Shaping an antibody interface against UPF0235 protein UWK_01622

The starting design is an antibody Fv directed at UPF0235 protein UWK_01622 from Thermodesulfobacteriota.

Target sequence: MPYLSNTGDGCLLLRVYVQPRASRNSFAGLHDNAMRLTITAPPVDGKANAAVIQFLASFLNVKKKDLEIKHGLQSRNKSVLIKGLSAEYIRSKVEAVSA

Starting design: VH: QVQLQQPGAELVKPGASVKLSCKASGYTFTDAFMNWVKQRPGQGLEWIGNIYLSNGFTNYNEKFKRKATLTVDTSSSTAYMQLSSLTSDDSAVYYCVRLNLGKTHPIYWGQGTLVTVSA VL: DIVMTQAAPSVSVTPGESVSISCRSSKSLLNIEGEILLYWFLQRPGQSPQLLIYRASNLASGVPDRFSGSGSGTAFTLRISRVEAEDVGVYYCLQTLEYPYTFGAGTKLELK

Computed backbone of the complex, before any changes:
């Protein structure tokens, strides 16, 4: 899975490509080996970052404290640390919406 | 500083179960995975599985999936491993090993519990 | 499962000289972030393992700088300069790229 890597301590690092100012928050498939997310929030004052975390928490059914943007706070290309989930579970969620 | 305390030894009979403890002190208990590792006398190391201490999410080595059950009690900062249906093959030292979440990454080992399965 | 191979079960070295210990993996240990998820431990007689090197080449806190790690892809080396009596024990490599995590079988360091 090109969008997901192990950090070596049990956590996963999810590659995300964010398109802000969209009409809806959604998972929109893969983009350059990342999960493409559309986010309605503008890319200012951390609003897009907060919306990414909130969307992923709901999408993956985890608490926000188990997610952290590790890289790309000021970039469309972000890496999100995920605690306490399996790579297989994440793959199944991605495949379910990628038909 | 992270410290992992394990009882030194357990003597158990074949067919019984044993529940090994690993009590953590120091840094935040729930921000890490606790791993369990088996070492038979004079032999190498085998990874059994791990548990995310915040929510109890587990990953098991398939070899141990029917032997070991990992649990956590966050109120006492203690991780547990239960070994079932003990045989002489289960006689070993069992380590808990904390992998710390983050970019700099100290690995902390308990002192190990020697499990002896004897009729 | 990723197989970790330490081909030498033991090495002998004269005190004060250098030794290298090898570890090979059955697939690349490089994750997509460019990190090599390979670790080295020393288990001295009667003790639990101690971390020496993390992510192939980074020296763990409190470990003397005469220890160093190198390698990429599938081949890794632990080098010990000016070997001392306290370095006697069994050296293990570990990969954490994929479950199950797997160790090499170990290489025992002995003094001549």
């Amino acid at each position: 899975m090109p969008y997901l890597s192990n950090t070596g301590d049990g956590c996963l690092l999810l590659r995300v490509y964010v398109q802000p100012r969209a009409s809806r928050n959604s998972f929109a498939g893969l983009h350059d080996n990342a999960m493409r997310l559309t986010i309605t929030a503008p890319p200012v004052d951390g609003k897009a970052n907060a919306a990414v975390i909130q969307f992923l928490a709901s999408f993956l059914n985890v608490k926000k404290k188990d997610l952290e943007i590790k890289h790309g706070l000021q970039s469309r290309n972000k890496s999100v640390l995920i605690k306490g989930l399996s790579a297989e579970y994440i793959r199944s969620k991605v495949e379910a919406v990628s038909a | 500083q992270v410290q992992l305390q394990q009882p030194g030894a357990e003597l158990v009979k074949p067919g019984a179960s044993v529940k090994l403890s690993c009590k953590a002190s120091g840094y935040t208990f729930t921000d890490a995975f606790m791993n369990w590792v088996k070492q038979r006398p004079g032999q190498g190391l085998e990874w059994i599985g791990n548990i995310y201490l915040s929510n109890g999410f587990t990953n098991y080595n398939e070899k141990f999936k029917r032997k070991a059950t990992l649990t956590v009690d966050t109120s006492s900062s203690t991780a547990y491993m239960q070994l079932s249906s003990l045989t002489s093959d289960d006689s070993a030292v069992y380590y808990c090993v904390r992998l710390n979440l983050g970019k700099t990454h100290p690995i902390y080992w308990g002192q190990g519990t020697l499990v002896t399965v004897s009729a | 499962d990723i197989v970790m191979t330490q081909a030498a079960p033991s090495v002998s070295v004269t005190p004060g000289e250098s030794v290298s210990i090898s570890c090979r993996s059955s697939k690349s240990l490089l994750n997509i972030e460019g990190e090599i998820l390979l670790y080295w431990f020393l288990q001295r007689p009667g003790q639990s393992p101690q971390l020496l090197i993390y992510r192939a080449s980074n020296l763990a806190s409190g470990v003397p700088d005469r220890f160093s790690g190198s390698g990429s892809g599938t081949a890794f080396t632990l080098r010990i300069s000016r070997v001392e009596a306290e370095d006697v024990g069994v050296y293990y490599c570990l990969q954490t790229l994929e479950y199950p995590y797997t160790f090499g079988a170990g290489t025992k360091l002995e003094l001549k």

All structures and outcomes here are computed predictions, not laboratory measurements. HC and LC mark the binder's heavy and light chains, each numbered sequentially.

HC Phe33 rests on target Gly10, with HC Leu99 and Leu101 against target Asp9. HC Tyr52 hydrogen-bonds to target Asp66, and HC Phe57 lies along target Gly84 to Ser86. The LC loops follow target Leu4 to Gly10. Each trial modifies the best design so far, called the parent.

1. HC F57L/LC Y99A brings a decline in predicted affinity. In the parent, HC Phe57 covers target Gly84, Leu85 and Ser86, while LC Tyr99 grazes target Gly10. The variant cannot be placed reliably, and neither substitution can be singled out.

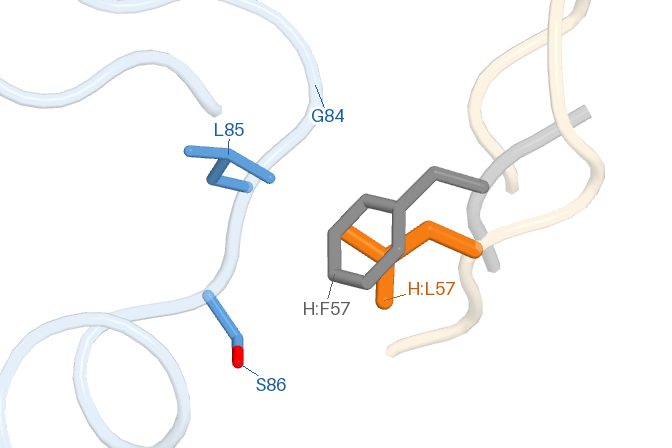
HC F57L beside target Gly84, Leu85 and Ser86, with the old side chain gray, the new one orange and target residues blue. Here and below, any dashes link polar atoms that lie close in one sampled model; a bond that most other predictions lack is treated as absent in the text.

2. Here HC F57I lowers predicted binding. A branched side chain replaces the ring lying along the target loop, and the binding geometry becomes uncertain. Isoleucine may be the wrong shape for this surface, despite being hydrophobic too.

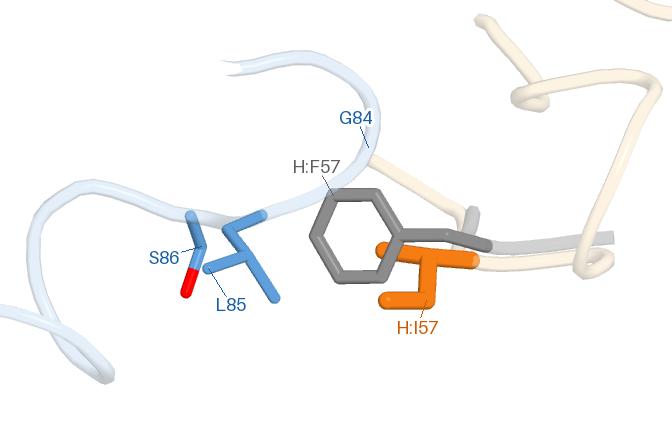
HC F57I beside target Gly84, Leu85 and Ser86.

3. LC L97E is expected to leave the binder about as potent as the parent. Both residues hydrogen-bond to target Asn6 through their backbone, which probably makes the side chain secondary. The parent stays.

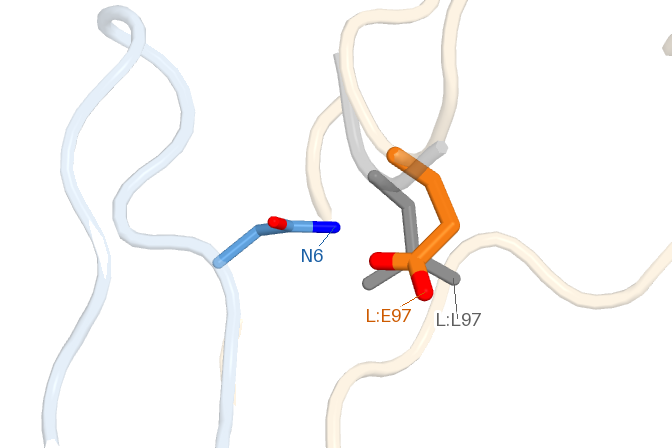
LC L97E beside target Asn6.

4. With HC Y52K/LC L37H, the binder is predicted to hold the target far less firmly. The substitutions remove the tyrosine that bonds to target Asp66 and leans on Lys83 and Gly84, plus the leucine covering target Asn6 to Gly8. No dependable pose emerges, and either loss could matter.

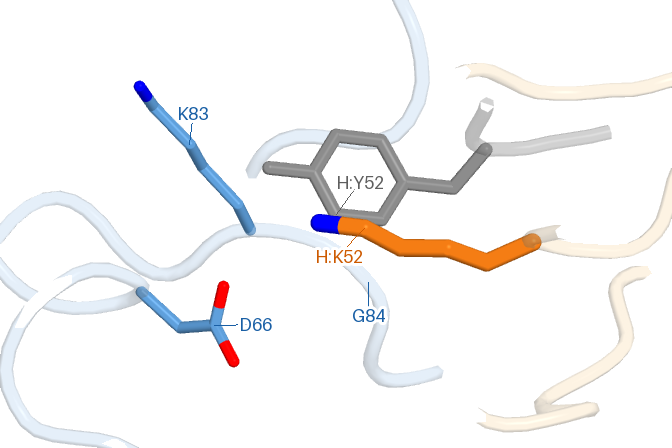
HC Y52K beside target Asp66, Lys83 and Gly84.

5. For HC S54Q/HC L101E, computed affinity falls. HC Ser54 originally bonds to target Lys65, and HC Leu101 touches target Asp9. Glutamate might repel that aspartate, though the variant's placement is too uncertain to tell.

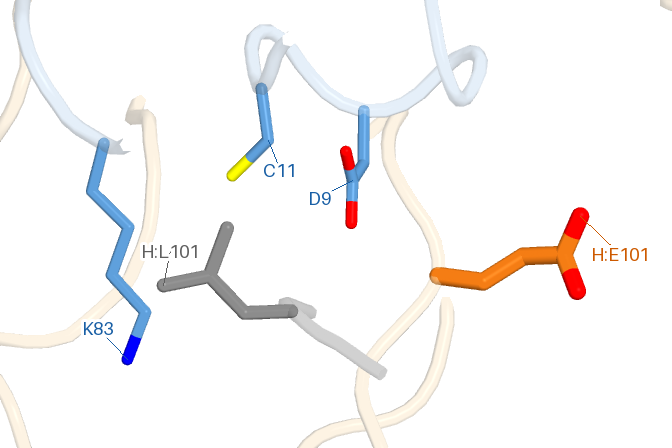
HC L101E, laid onto the parent's pose, near target Asp9, Cys11 and Lys83.

6. Here HC F57N/LC L97Y keeps modelled binding roughly steady. HC Asn57 trades ring packing for a hydrogen bond to the backbone of target Gly84, a possible compensation that isoleucine cannot offer. LC Tyr97 retains the backbone bond to target Asn6. Neither substitution is kept.

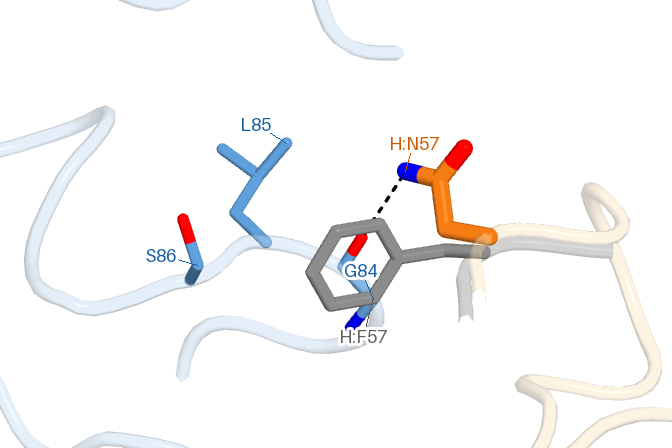
HC F57N beside target Gly84, Leu85 and Ser86.

7. HC N55T/LC E33M is predicted to make the binder less potent. HC Thr55 loses a faint contact with target Gly84, while LC Met33 extends the packing from target Leu13 to His71 and Ser79. Elsewhere, HC Asp31 pairs with target Lys65 but also approaches target Asp66, so repulsion may offset the added contacts.

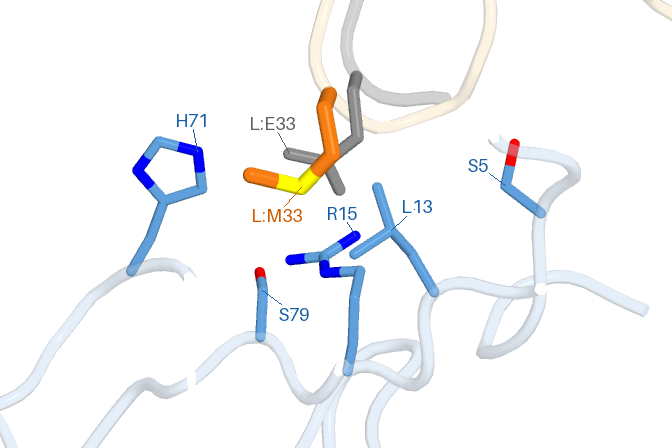
LC E33M near target Leu13, His71 and Ser79.

8. With LC Y99L, the modelled grip loosens. The tyrosine only brushes target Gly10, leucine finds no lasting contact, and LC Ile32 leaves target Leu4. These small changes do not readily explain the decline.

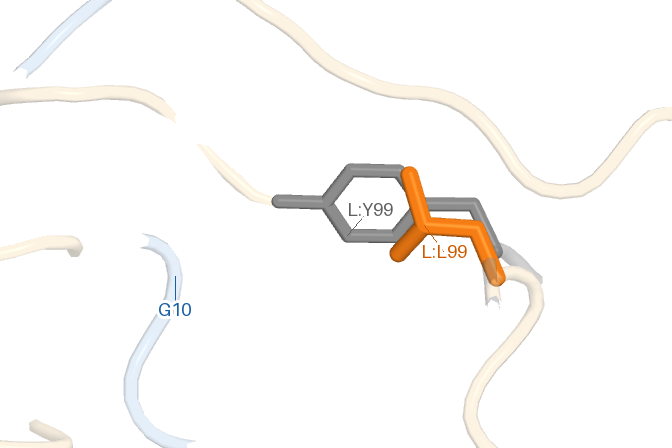
LC Y99L near target Gly10.

9. HC L99H improves predicted affinity. Histidine sits against target Asp9 as leucine does, and its polar ring plausibly suits a carboxylate better, although no new bond appears. LC Ile32 leaves target Leu4 here too, so that contact seems dispensable. This variant becomes the parent.

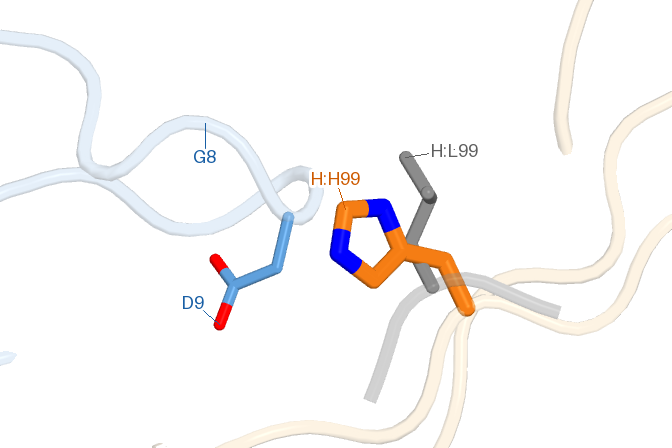
HC L99H beside target Gly8 and Asp9.

10. Here HC F33Y/HC Y52K sharply lowers predicted binding. The parent's rings meet target Gly10 and the patch of Asp66, Lys83 and Gly84, respectively, whereas the variant has no trustworthy pose. Suspicion falls on HC Y52K, shared with trial 4, though it is not isolated.

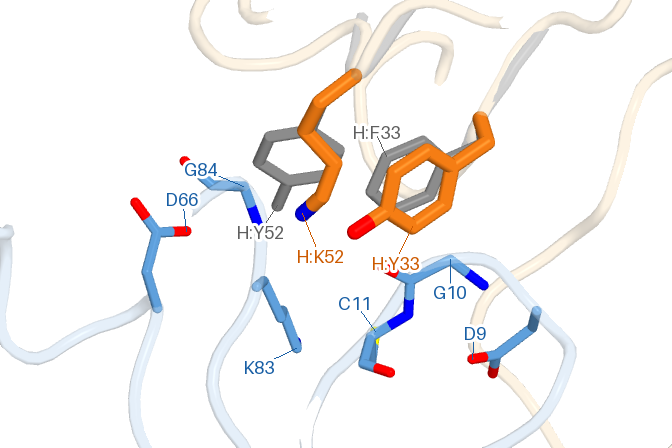
HC F33Y/HC Y52K, laid onto the parent's pose, near target Gly10, Asp66, Lys83 and Gly84.

11. HC Y52V/LC E98Y is expected to render the binder much less potent. Valine lacks the reach and hydroxyl that let HC Tyr52 bond to target Asp66, while LC Glu98 only skims target Asn6. The new arrangement is unresolved, but losing the tyrosine is the likelier cause.

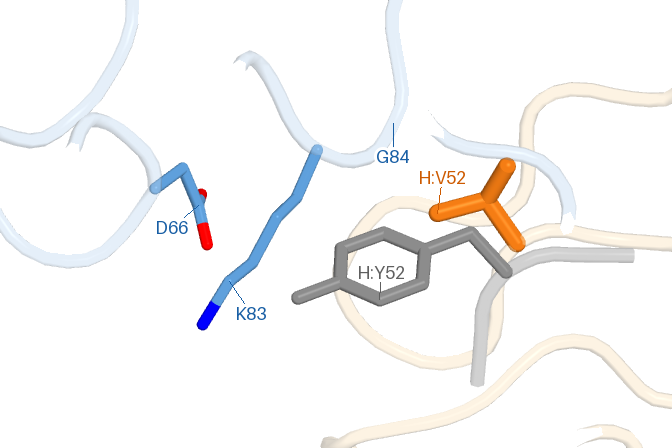
HC Y52V, laid onto the parent's pose, near target Asp66, Lys83 and Gly84.

12. With LC L97E, now alongside HC His99, the binder is predicted to hold on about as firmly as the parent. The backbone bond to target Asn6 again survives, and the substitution is not carried forward.

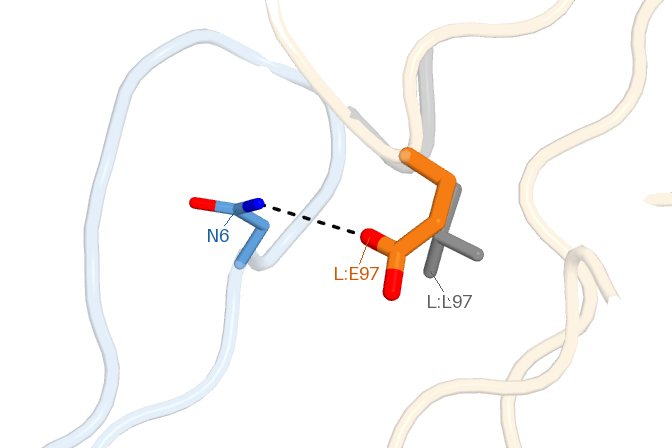
LC L97E next to target Asn6.

13. For HC F33Y/LC T96L, computed affinity declines. HC Tyr33 adds hydrogen bonds to the backbone of target Gly10 and Gly84. However, LC Leu96 loses threonine's bond to the backbone of target Gly8, and HC His99 loses contact with target Asp9. Disturbing this loop may outweigh the gains.

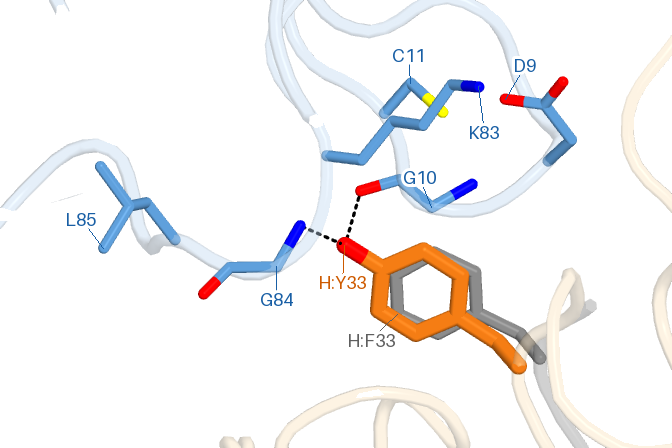
HC F33Y near target Gly10 and Gly84.

14. Here HC L101F/LC L37I raises predicted binding. HC Phe101 meets the same target residues as leucine (Asp9, Cys11 and Lys83), perhaps filling the space better. LC Ile37 keeps target Gly8 but releases Thr7, and HC Tyr52 gains packing against target Asp66. Both substitutions enter the parent, their contributions unseparated.

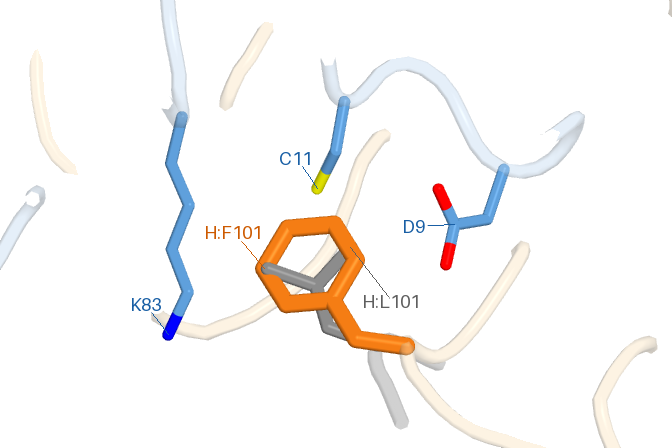
HC L101F beside target Asp9, Cys11 and Lys83.

15. HC N55L/HC F101L is predicted to leave the binder far less potent. HC Leu101 still touches target Cys11 and Lys83 but no longer Asp9. HC Leu55 puts a nonpolar group against target Asp66, where asparagine had lightly touched target Gly84. Both changes could contribute.

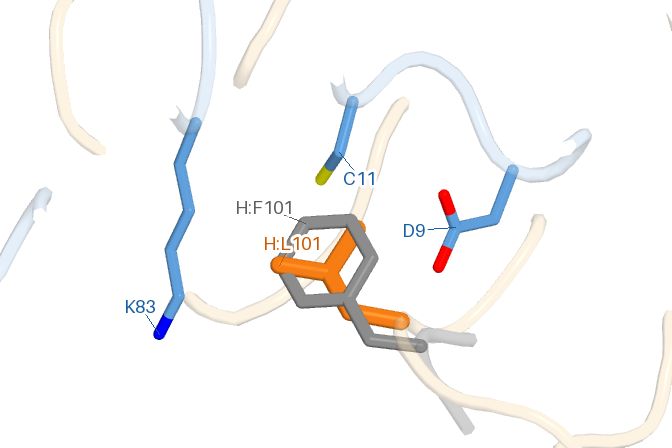
HC F101L beside target Asp9, Cys11 and Lys83.

16. With HC F33Y/HC H99K, the modelled grip tightens. HC Lys99 adds a salt bridge to its contact with target Asp9, and HC Tyr33 again bonds to the backbone of target Gly10 and Gly84. HC Thr30 also gains a bond to target Lys65. These polar pairings seem to outweigh some packing lost at target Gly8 and Asp9, and both substitutions are kept.

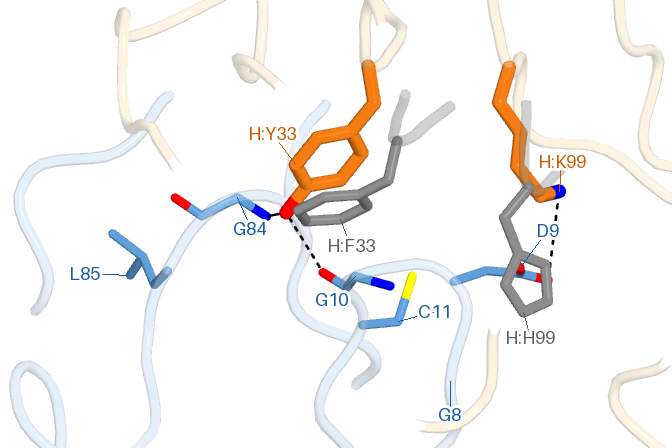
HC F33Y/HC H99K near target Asp9, Gly10 and Gly84.

17. HC Y33F/HC F57Y shows no clear departure from the parent's predicted affinity. HC Phe33 gives up the hydroxyl's bonds but touches target Gly10 and Gly84. HC Tyr57 turns a glancing contact into packing and bonds to the backbone of target Ser86. Loss and gain may cancel, and the parent stays.

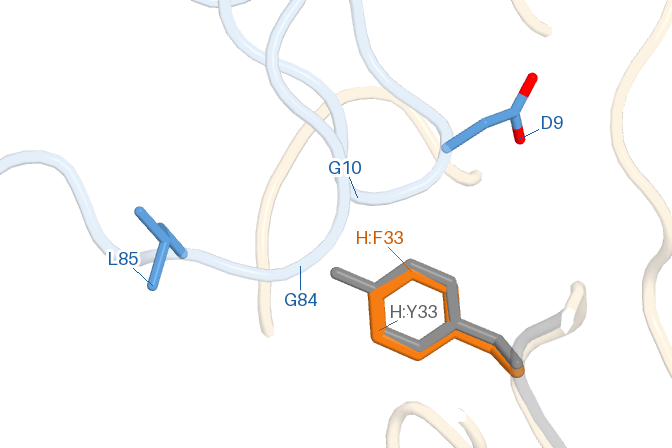
HC Y33F near target Asp9, Gly10, Gly84 and Leu85.

18. Here HC T30S/HC F101Y keeps predicted binding about level. Serine preserves the bond to target Lys65. HC Tyr101 retains the ring's packing and adds a bond to the backbone of target Asp9, but HC Asp31 loses its salt bridge to target Lys83. Neither substitution is adopted.

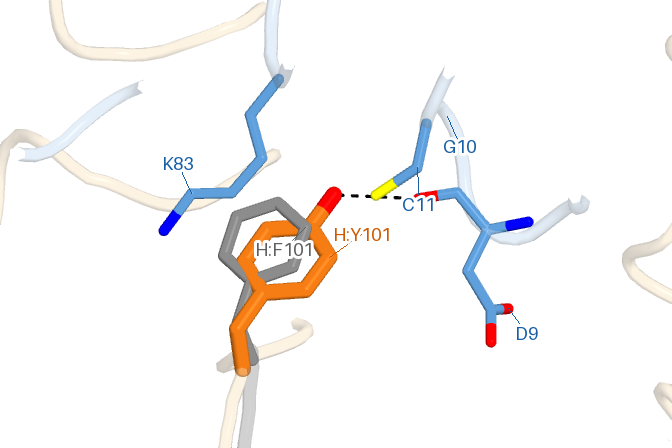
HC F101Y near target Asp9, Gly10, Cys11 and Lys83.

The best design comes from trial 16 and is predicted to bind far better than the start. Its net substitutions are HC F33Y/HC L99K/HC L101F/LC L37I.

Final design: VH: QVQLQQPGAELVKPGASVKLSCKASGYTFTDAYMNWVKQRPGQGLEWIGNIYLSNGFTNYNEKFKRKATLTVDTSSSTAYMQLSSLTSDDSAVYYCVRKNFGKTHPIYWGQGTLVTVSA VL: DIVMTQAAPSVSVTPGESVSISCRSSKSLLNIEGEIILYWFLQRPGQSPQLLIYRASNLASGVPDRFSGSGSGTAFTLRISRVEAEDVGVYYCLQTLEYPYTFGAGTKLELK

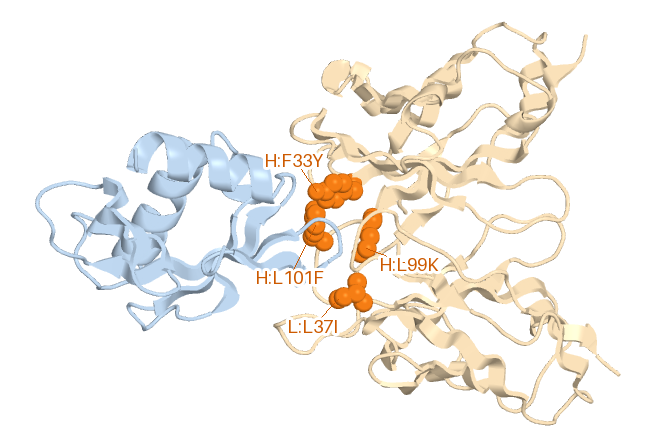
The final complex, with the target pale blue, the binder pale orange and side chains that differ from the start as orange spheres.

The predictions favor a polar, positively charged setting for target Asp9. In the final design, HC Lys99 and LC Arg55 form salt bridges with it, while LC Tyr39 and Thr96 supply hydrogen bonds. They also favor aromatic rings nearby: HC Tyr52 across target Asp66, Lys83 and Gly84, phenylalanine or tyrosine at HC 101 against target Cys11 and Lys83, and a ring at HC 33 over target Gly10. Much of this rests on paired substitutions, so individual credit is tentative.

LC 97, which contacts the target through its backbone, tolerates varied side chains, and HC 57 appears to accept a ring or a hydrogen-bonding asparagine. The predictions argue against isoleucine at HC 57 and against replacing LC Tyr99. From paired changes, they also discourage losing HC Tyr52, HC Asn55 or LC Thr96, and placing an acid at HC 101 beside target Asp9.